Minibinder design against a DUF7480 domain-containing protein from Mixta

Target sequence: MNWIRLIYLTVSLVGLTACESSILDIYPANVITVGENVCVLIAAEENEFLNGIQIVEAGQEKEAWRKYFDYQTTKDPIRLYPDRCVPDFGYAWQTGKAYSFLTETFYRDKEKVGGRNFTATFTLYRVDGKLMATRI

Starting binder: GAEELLEELEEAIEEAKGNPKYEEVKGTLKTMLKLAKKSDDDEEYAIHIIRKAAEILEIVMSQ

Here is the predicted structure of the unmutated complex.
């Protein structure tokens, strides 16, 4: 057995674990495409509803595009589901750009208060004419 | 480091120029390279972006 090879492997594993410590209160969202549509997915829980979204072109000094609701006064809030796209309200997506999509949620539940934040940063492009999204 | 990976990716992009399939993702790769260069305060994130860009280039060039 080559002890030098074992030492090299263990050093590599230690380096990998250092990357997770920075995002404890923000959850990852996934992104897929369905035909010509961008579909952001979150692990929504029962009685979890949409507070709002923000879409910003990553790496640019542009204001976020935003759509928010007043969760205290909204009578018919949009319920979120783990198998349905987060609504993007007709946002005009462009290929060749990268985006950050923030989803803010709230609960309507006797035992849960507040809500959660989900993010996906991704690029849009085409391969043989087909719309593709890759999470960064 | 991130600078070495960036140079390797830029060389691969130079070799891909002229291929119609590269032209479909040219803008995306340019955007990702810009993001990686702006991430000078987080080398691991810059490396992550560069690796993702290389994956996209590989997918496109393997079609």
């Amino acid at each position: 057995m080559n002890w030098i090879r074992l030492i090299y492997l263990t050093v590599s594993l230690v380096g990998l674990t250092a990357c997770e410590s920075s995002i404890l209160d923000i959850y990852p969202a996934n992104v897929i495409t369905v035909g010509e549509n961008v579909c952001v997915l979150i692990a929504a829980e029962e009685n979890e509803f949409l507070n709002g979204i923000q879409i910003v072109e990553a790496g640019q000094e542009k204001e976020a595009w935003r759509k928010y609701f007043d969760y205290q006064t909204t009578k018919d809030p949009i319920r979120l589901y783990p198998d349905r796209c987060v609504p993007d309200f007709g946002y005009a997506w462009q290929t060749g750009k990268a985006y950050s999509f923030l989803t803010e949620t709230f609960y309507r539940d006797k035992e849960k208060v507040g809500g959660r934040n989900f993010t996906a940063t991704f690029t849009l492009y085409r391969v043989d004419g087909k719309l593709m999204a890759t999470r960064i | 480091g991130a600078e070495e990976l960036l140079e390797e990716l830029e060389e691969a992009i130079e070799e891909a120029k002229g291929n119609p399939k590269y032209e479909e993702v040219k803008g995306t790769l340019k955007t990702m390279l810009k993001l990686a260069k702006k991430s000078d305060d987080d080398e691991e994130y810059a490396i992550h972006i560069i690796r993702k860009a290389a994956e996209i280039l590989e997918i496109v060039m393997s079609q």

All structures and binding outcomes here are computational predictions, and none comes from an assay.

Step 1. The binder mutations K21S/Y45R are predicted to boost binding. On helix 2, K21 only grazes target D128, and the serine has no lasting contact with the target. On helix 3, Y45 rests against target I136, whereas the arginine hydrogen-bonds to that residue's backbone. I136 ends the target sequence shown, and a long, flexible hydrogen-bond donor may suit such a chain end better than an aromatic ring. The binder also changes position, however, and neither mutation is tried alone, so the gain belongs to the pair. This design becomes the running best.

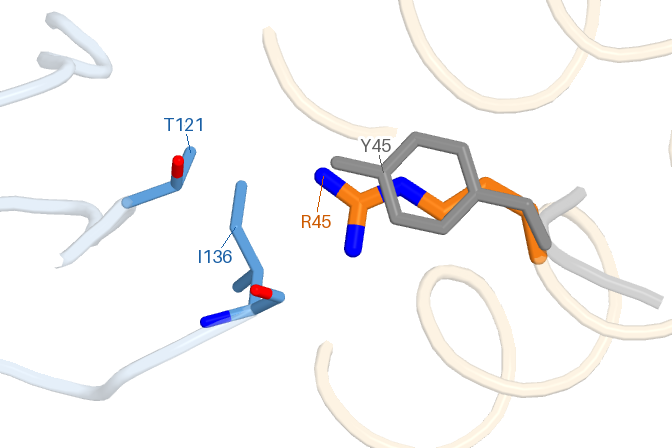
Binder mutation Y45R beside target T121 and I136, with the old side chain in gray, the new one in orange and target residues in blue. Throughout, dashed lines are the polar contacts of just the one model drawn; the text counts only contacts that most of the models share.

Step 2. K52E, on helix 3, is predicted to be deleterious. Glutamate lies against target T134 and I136 just as lysine does, but on helix 2 the binder's T28 loses its hydrogen bonds to the backbone of target G96 and L124. The charge reversal may disturb how the binder sits, although the unchanged contacts at position 52 do not show how. The running best keeps K52.

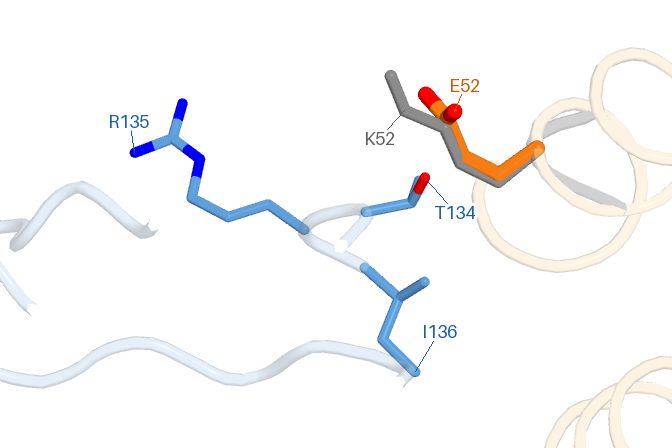
K52E with target T134, R135 and I136, the old binder overlaid on the new pose.

Step 3. Predicted binding diminishes sharply with T31N/K52R. Binder T31, on helix 2, hydrogen-bonds to the backbone of target G96, while asparagine only brushes G96, K97 and A98. Arginine at 52 keeps the positive charge and the contacts with target T134 and I136. The binder settles differently, and its T28 again loses the bonds to the G96 and L124 backbone. A looser hold by helix 2 is a plausible cause, but either mutation could be responsible, and both are dropped.

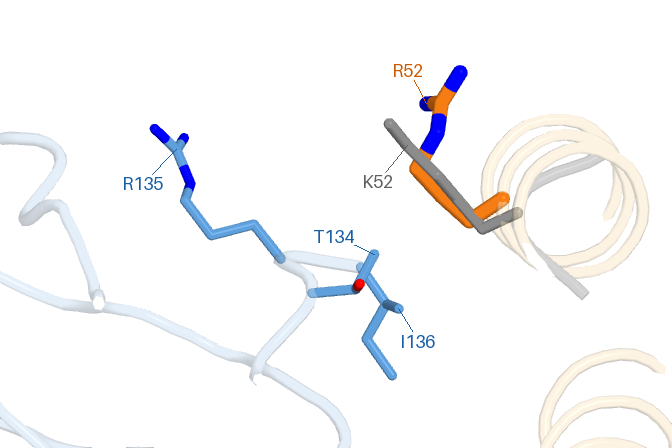
K52R next to target T134, R135 and I136.

Step 4. I56Y/I59V is predicted to be strongly deleterious. In the running best, these helix 3 isoleucines cover part of the target's strand surface, with I56 against Y125 and T134, and I59 against V127. The variant cannot be placed on the target with confidence, so there are no new contacts to read. Tyrosine may be too bulky for the space at 56, valine may be too short at 59, or both. The isoleucines stay.

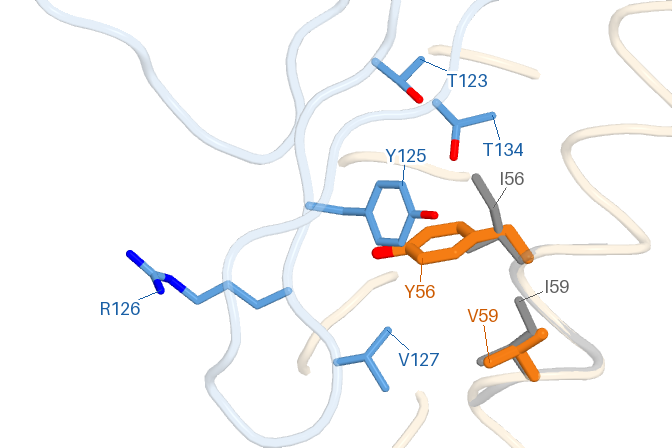
I56Y/I59V overlaid on the earlier design's pose, with target T123, Y125, R126, V127 and T134.

Step 5. For E24R, the prediction is a large drop in binding. Binder E24, on helix 2, lies along target R126 and V127 and hydrogen-bonds to the backbone of the loop residues D128 and G129. It is also close to the negative side chain of D128, which might seem to favor a positive replacement. Yet the arginine variant has no reliable bound arrangement. A carboxylate can accept hydrogen bonds from backbone NH groups and arginine cannot, which may matter more than the neighboring charge. E24 is retained.

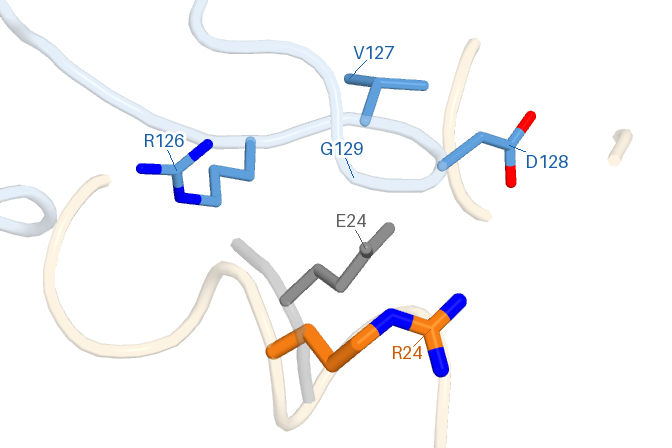
E24R beside target R126, V127, D128 and G129.

Step 6. E24L is predicted to diminish binding greatly. Leucine removes the like charge near target D128 and could in principle lie against R126 and V127, but its side chain cannot hydrogen-bond to the D128 and G129 backbone. Again the binder's placement is uncertain. Together with step 5, this suggests that the polar bonds of glutamate count for more than nonpolar contact here. The running best is unchanged.

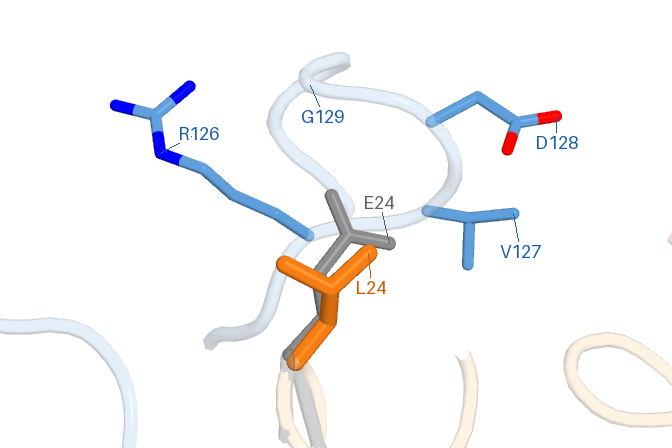
E24L overlaid on the earlier design's pose, with target R126, V127, D128 and G129.

Step 7. T28S is predicted to boost binding substantially. Binder T28, on helix 2, sits against target T123 and Y125 and hydrogen-bonds to the backbone of G96 and L124. Serine gives up the G96 bond, keeps the other contacts and adds a hydrogen bond to T123. Farther along the helix, binder T31 now meets target A98 and binder M32 meets target I136, while K52 on helix 3 loses its contact with I136. Removing a methyl group probably lets the hydroxyl reorient and the helix fit more snugly against the strand. S28 is carried into the new running best.

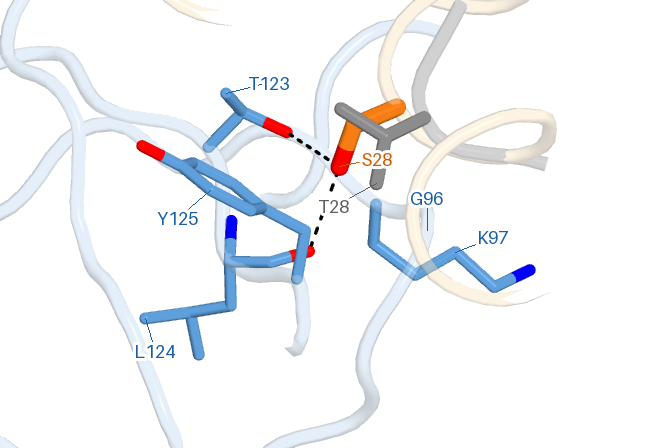
T28S among target G96, K97, T123, L124 and Y125.

Step 8. A large loss of binding is predicted for S28T/K52R. The restored threonine still touches target T123 and Y125 and bonds to the L124 backbone, but the hydrogen bond to T123 is gone. Binder K52, which in the running best touches target T134 and bonds to the R135 backbone, becomes an arginine that rests on T134 and I136 without that bond. Helix 2 also loses the contacts of V25 with target Y125, V31's predecessor T31 with target A98, and M32 with target I136. Much of this reverses step 7, consistent with a preference for serine, though the arginine may contribute. Neither mutation is kept.

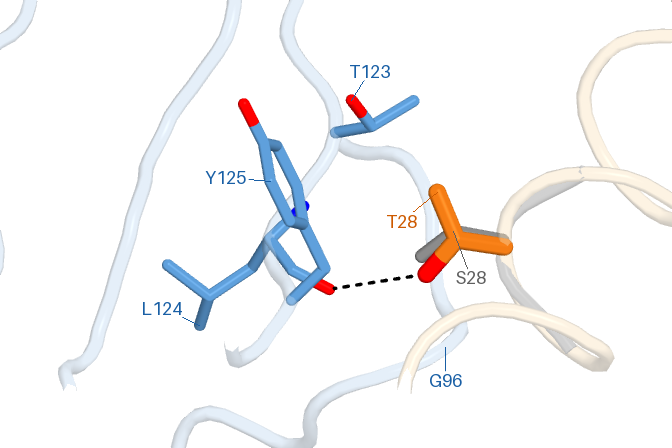
S28T with target G96, T123, L124 and Y125, the old binder overlaid on the new pose.

Step 9. H48E, on helix 3, is predicted to be highly deleterious. Histidine leans on target I136, whereas glutamate makes no persistent contact with the target, and binder M32 loses touch with target T123. A largely neutral ring is likely a better neighbor for an isoleucine side chain than a carboxylate, which prefers to stay in water. H48 remains.

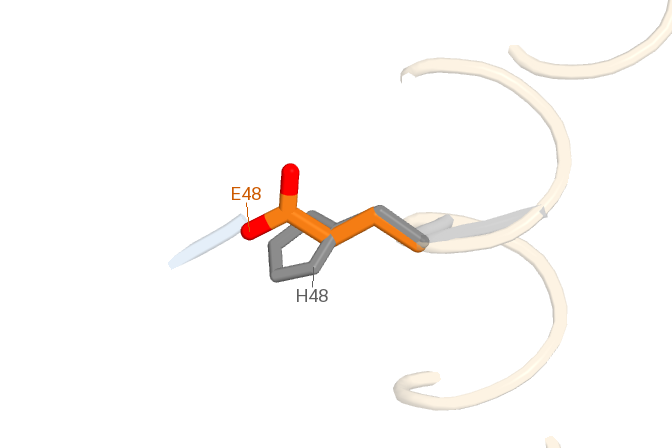
H48E with the old binder overlaid on the new pose, and no target residue near enough to be drawn.

Step 10. With S28A/T31F, predicted binding falls steeply. Alanine removes the hydroxyl of binder S28, which is hydrogen-bonded to target T123 and the L124 backbone. Phenylalanine puts a large ring where binder T31 bonds to the target's G96 backbone and touches K97 and A98. No trustworthy complex emerges. Lost hydrogen bonds and crowding are both reasonable explanations, and this pair cannot separate them. The running best stands.

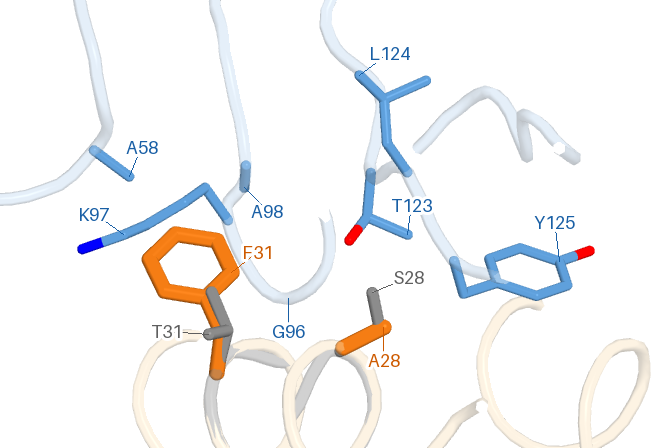
S28A/T31F overlaid on the earlier design's pose, with target A58, G96, K97, A98, T123, L124 and Y125.

Step 11. I59W is predicted to diminish binding markedly. Tryptophan touches target V127, as isoleucine does, and binder K52 regains contact with target I136. However, binder E24 loses its hydrogen bond to the target's G129 backbone, and binder Q63 comes away from V127. The larger ring appears to displace its neighbors around V127 and the adjoining loop, so the extra hydrophobic surface brings no net benefit. I59 stays.

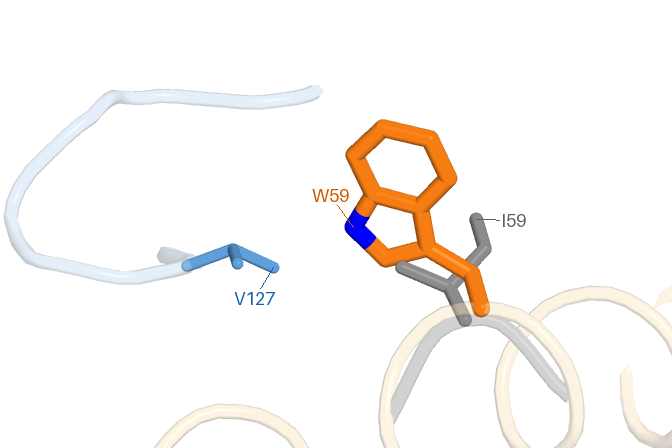
I59W against target V127, the old binder overlaid on the new pose.

Step 12. The prediction for E24K is strongly deleterious. Glutamate in the running best still rests on target R126 and V127 and bonds to the D128 and G129 backbone, while the lysine variant finds no dependable position on the target. Like arginine and leucine, lysine has no side-chain hydrogen-bond acceptor, which supports the idea that this loop needs one. E24 is again retained.

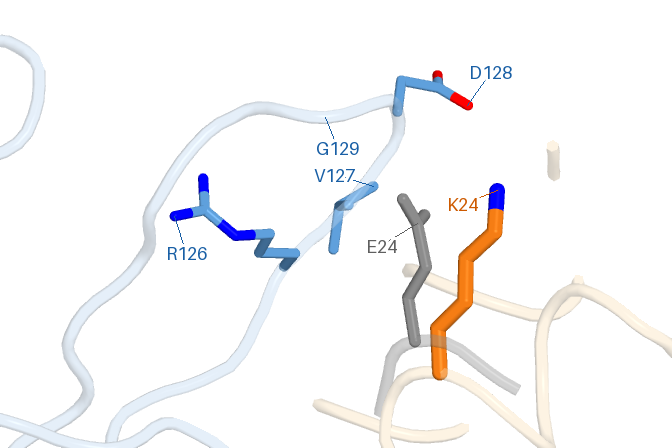
E24K near target R126, V127, D128 and G129.

Step 13. K52W is predicted to diminish binding severely. The binder's lysine lies along target T134 and hydrogen-bonds to the R135 backbone, and with tryptophan the bound arrangement is left unresolved. A broad, rigid ring may not fit where a slender chain does. Bulk cannot be the whole story at this position, since glutamate is also predicted to be deleterious in step 2, so the reach and charge of lysine may both matter. The mutation is discarded.

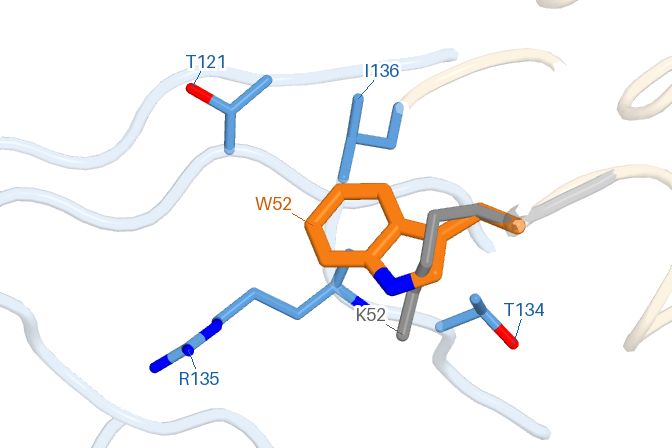
K52W overlaid on the earlier design's pose, with target T121, T134, R135 and I136.

Step 14. S21A/T31V is predicted to be beneficial. Neither serine nor alanine at binder position 21 engages the target steadily, though alanine generally favors a helix. At 31, valine swaps the threonine hydroxyl for a methyl group, keeping the contact with target A98 but losing the G96 backbone bond and the contact with K97. Binder E24 also loses contact with target V127. The contacts alone therefore do not explain the gain. A steadier helix or a better nonpolar match to A98 could account for it, and neither mutation is isolated. Both enter the running best.

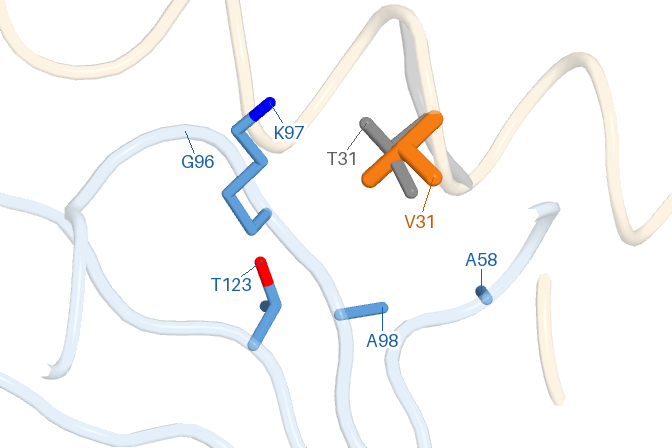
T31V with target A58, G96, K97, A98 and T123, the old binder overlaid on the new pose.

Step 15. E24A/S28E is predicted to bring a large decline in binding. Alanine removes the side chain with which binder E24 lies on target R126 and bonds to the D128 and G129 backbone. Glutamate at 28 puts a longer, charged group where serine fits against target T123, L124 and Y125. The variant yields no convincing complex. Both changes run against the preferences inferred so far, but their shares cannot be told apart. Neither is carried forward.

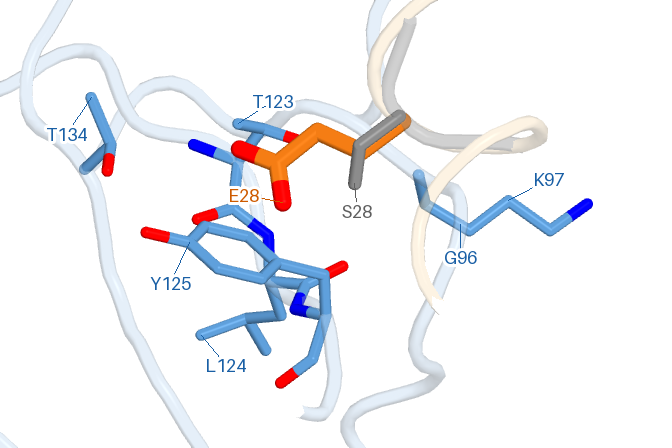
S28E overlaid on the earlier design's pose, with target G96, K97, T123, L124, Y125 and T134.

Step 16. E8M/M61I is predicted to be roughly neutral. Binder position 8, on helix 1, stays clear of the target with either side chain. On helix 3, M61 touches target W3, while isoleucine touches target M1 instead, and binder K34 gains a hydrogen bond to the target's G59 backbone. Exchanging one hydrophobic contact for another near the target's N-terminus seems to matter little. The running best keeps E8 and M61.

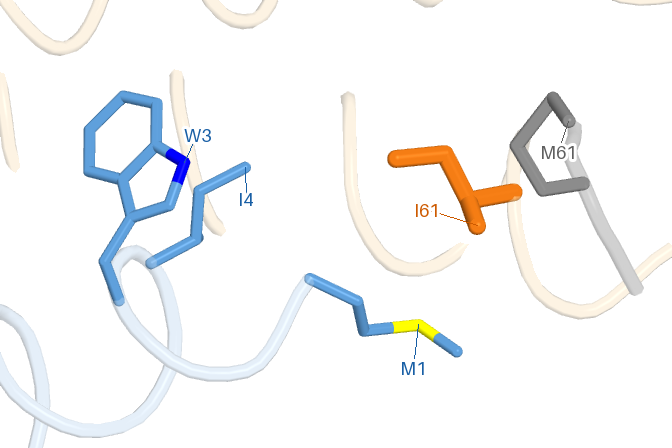
M61I near target M1, W3 and I4.

The best design overall is the one from step 14, which differs from the start by K21A/T28S/T31V/Y45R. It is predicted to bind much better than the starting binder, and its interface is modelled with confidence.

Final binder: GAEELLEELEEAIEEAKGNPAYEEVKGSLKVMLKLAKKSDDDEERAIHIIRKAAEILEIVMSQ

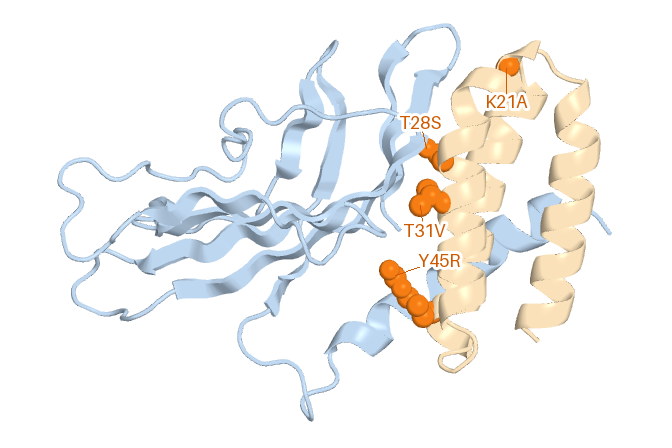
The whole final complex, with the target in pale blue, the binder in pale orange and side chains that differ from the start as orange spheres.

The predictions favor a binder that holds the target's T123 to G129 stretch with well-placed polar groups on helix 2. At binder position 24 they favor glutamate, which bonds to the D128 and G129 backbone, supported by a backbone-to-backbone hydrogen bond with R126. Arginine, lysine and leucine are to be avoided there, despite the nearby negative charge of D128. At 28 they favor serine, small enough to sit against target T123 and Y125 while bonding to T123 and the L124 backbone. Even threonine is predicted to be much less suitable.

Around these anchors, the favored design uses nonpolar side chains of moderate size. Binder V25 meets target Y125, V31 meets A98, M32 meets T123 and I136, and L35 meets A58. Position 31 does not appear to need a hydrogen bond, and the evidence against asparagine and phenylalanine there comes only from paired mutations.

On helix 3, the predictions favor isoleucine at 56, against target Y125 and T134, and at 59, where it shares target V127 with binder Q63. They also favor lysine at 52 along target T134, and binder R45, H48 and I49 around target I136, although R45 is tried only in a pair and I49 is never varied. Glutamate at 48 or 52 and tryptophan at 52 or 59 are predicted to diminish binding, while positions 8 and 61 appear more tolerant.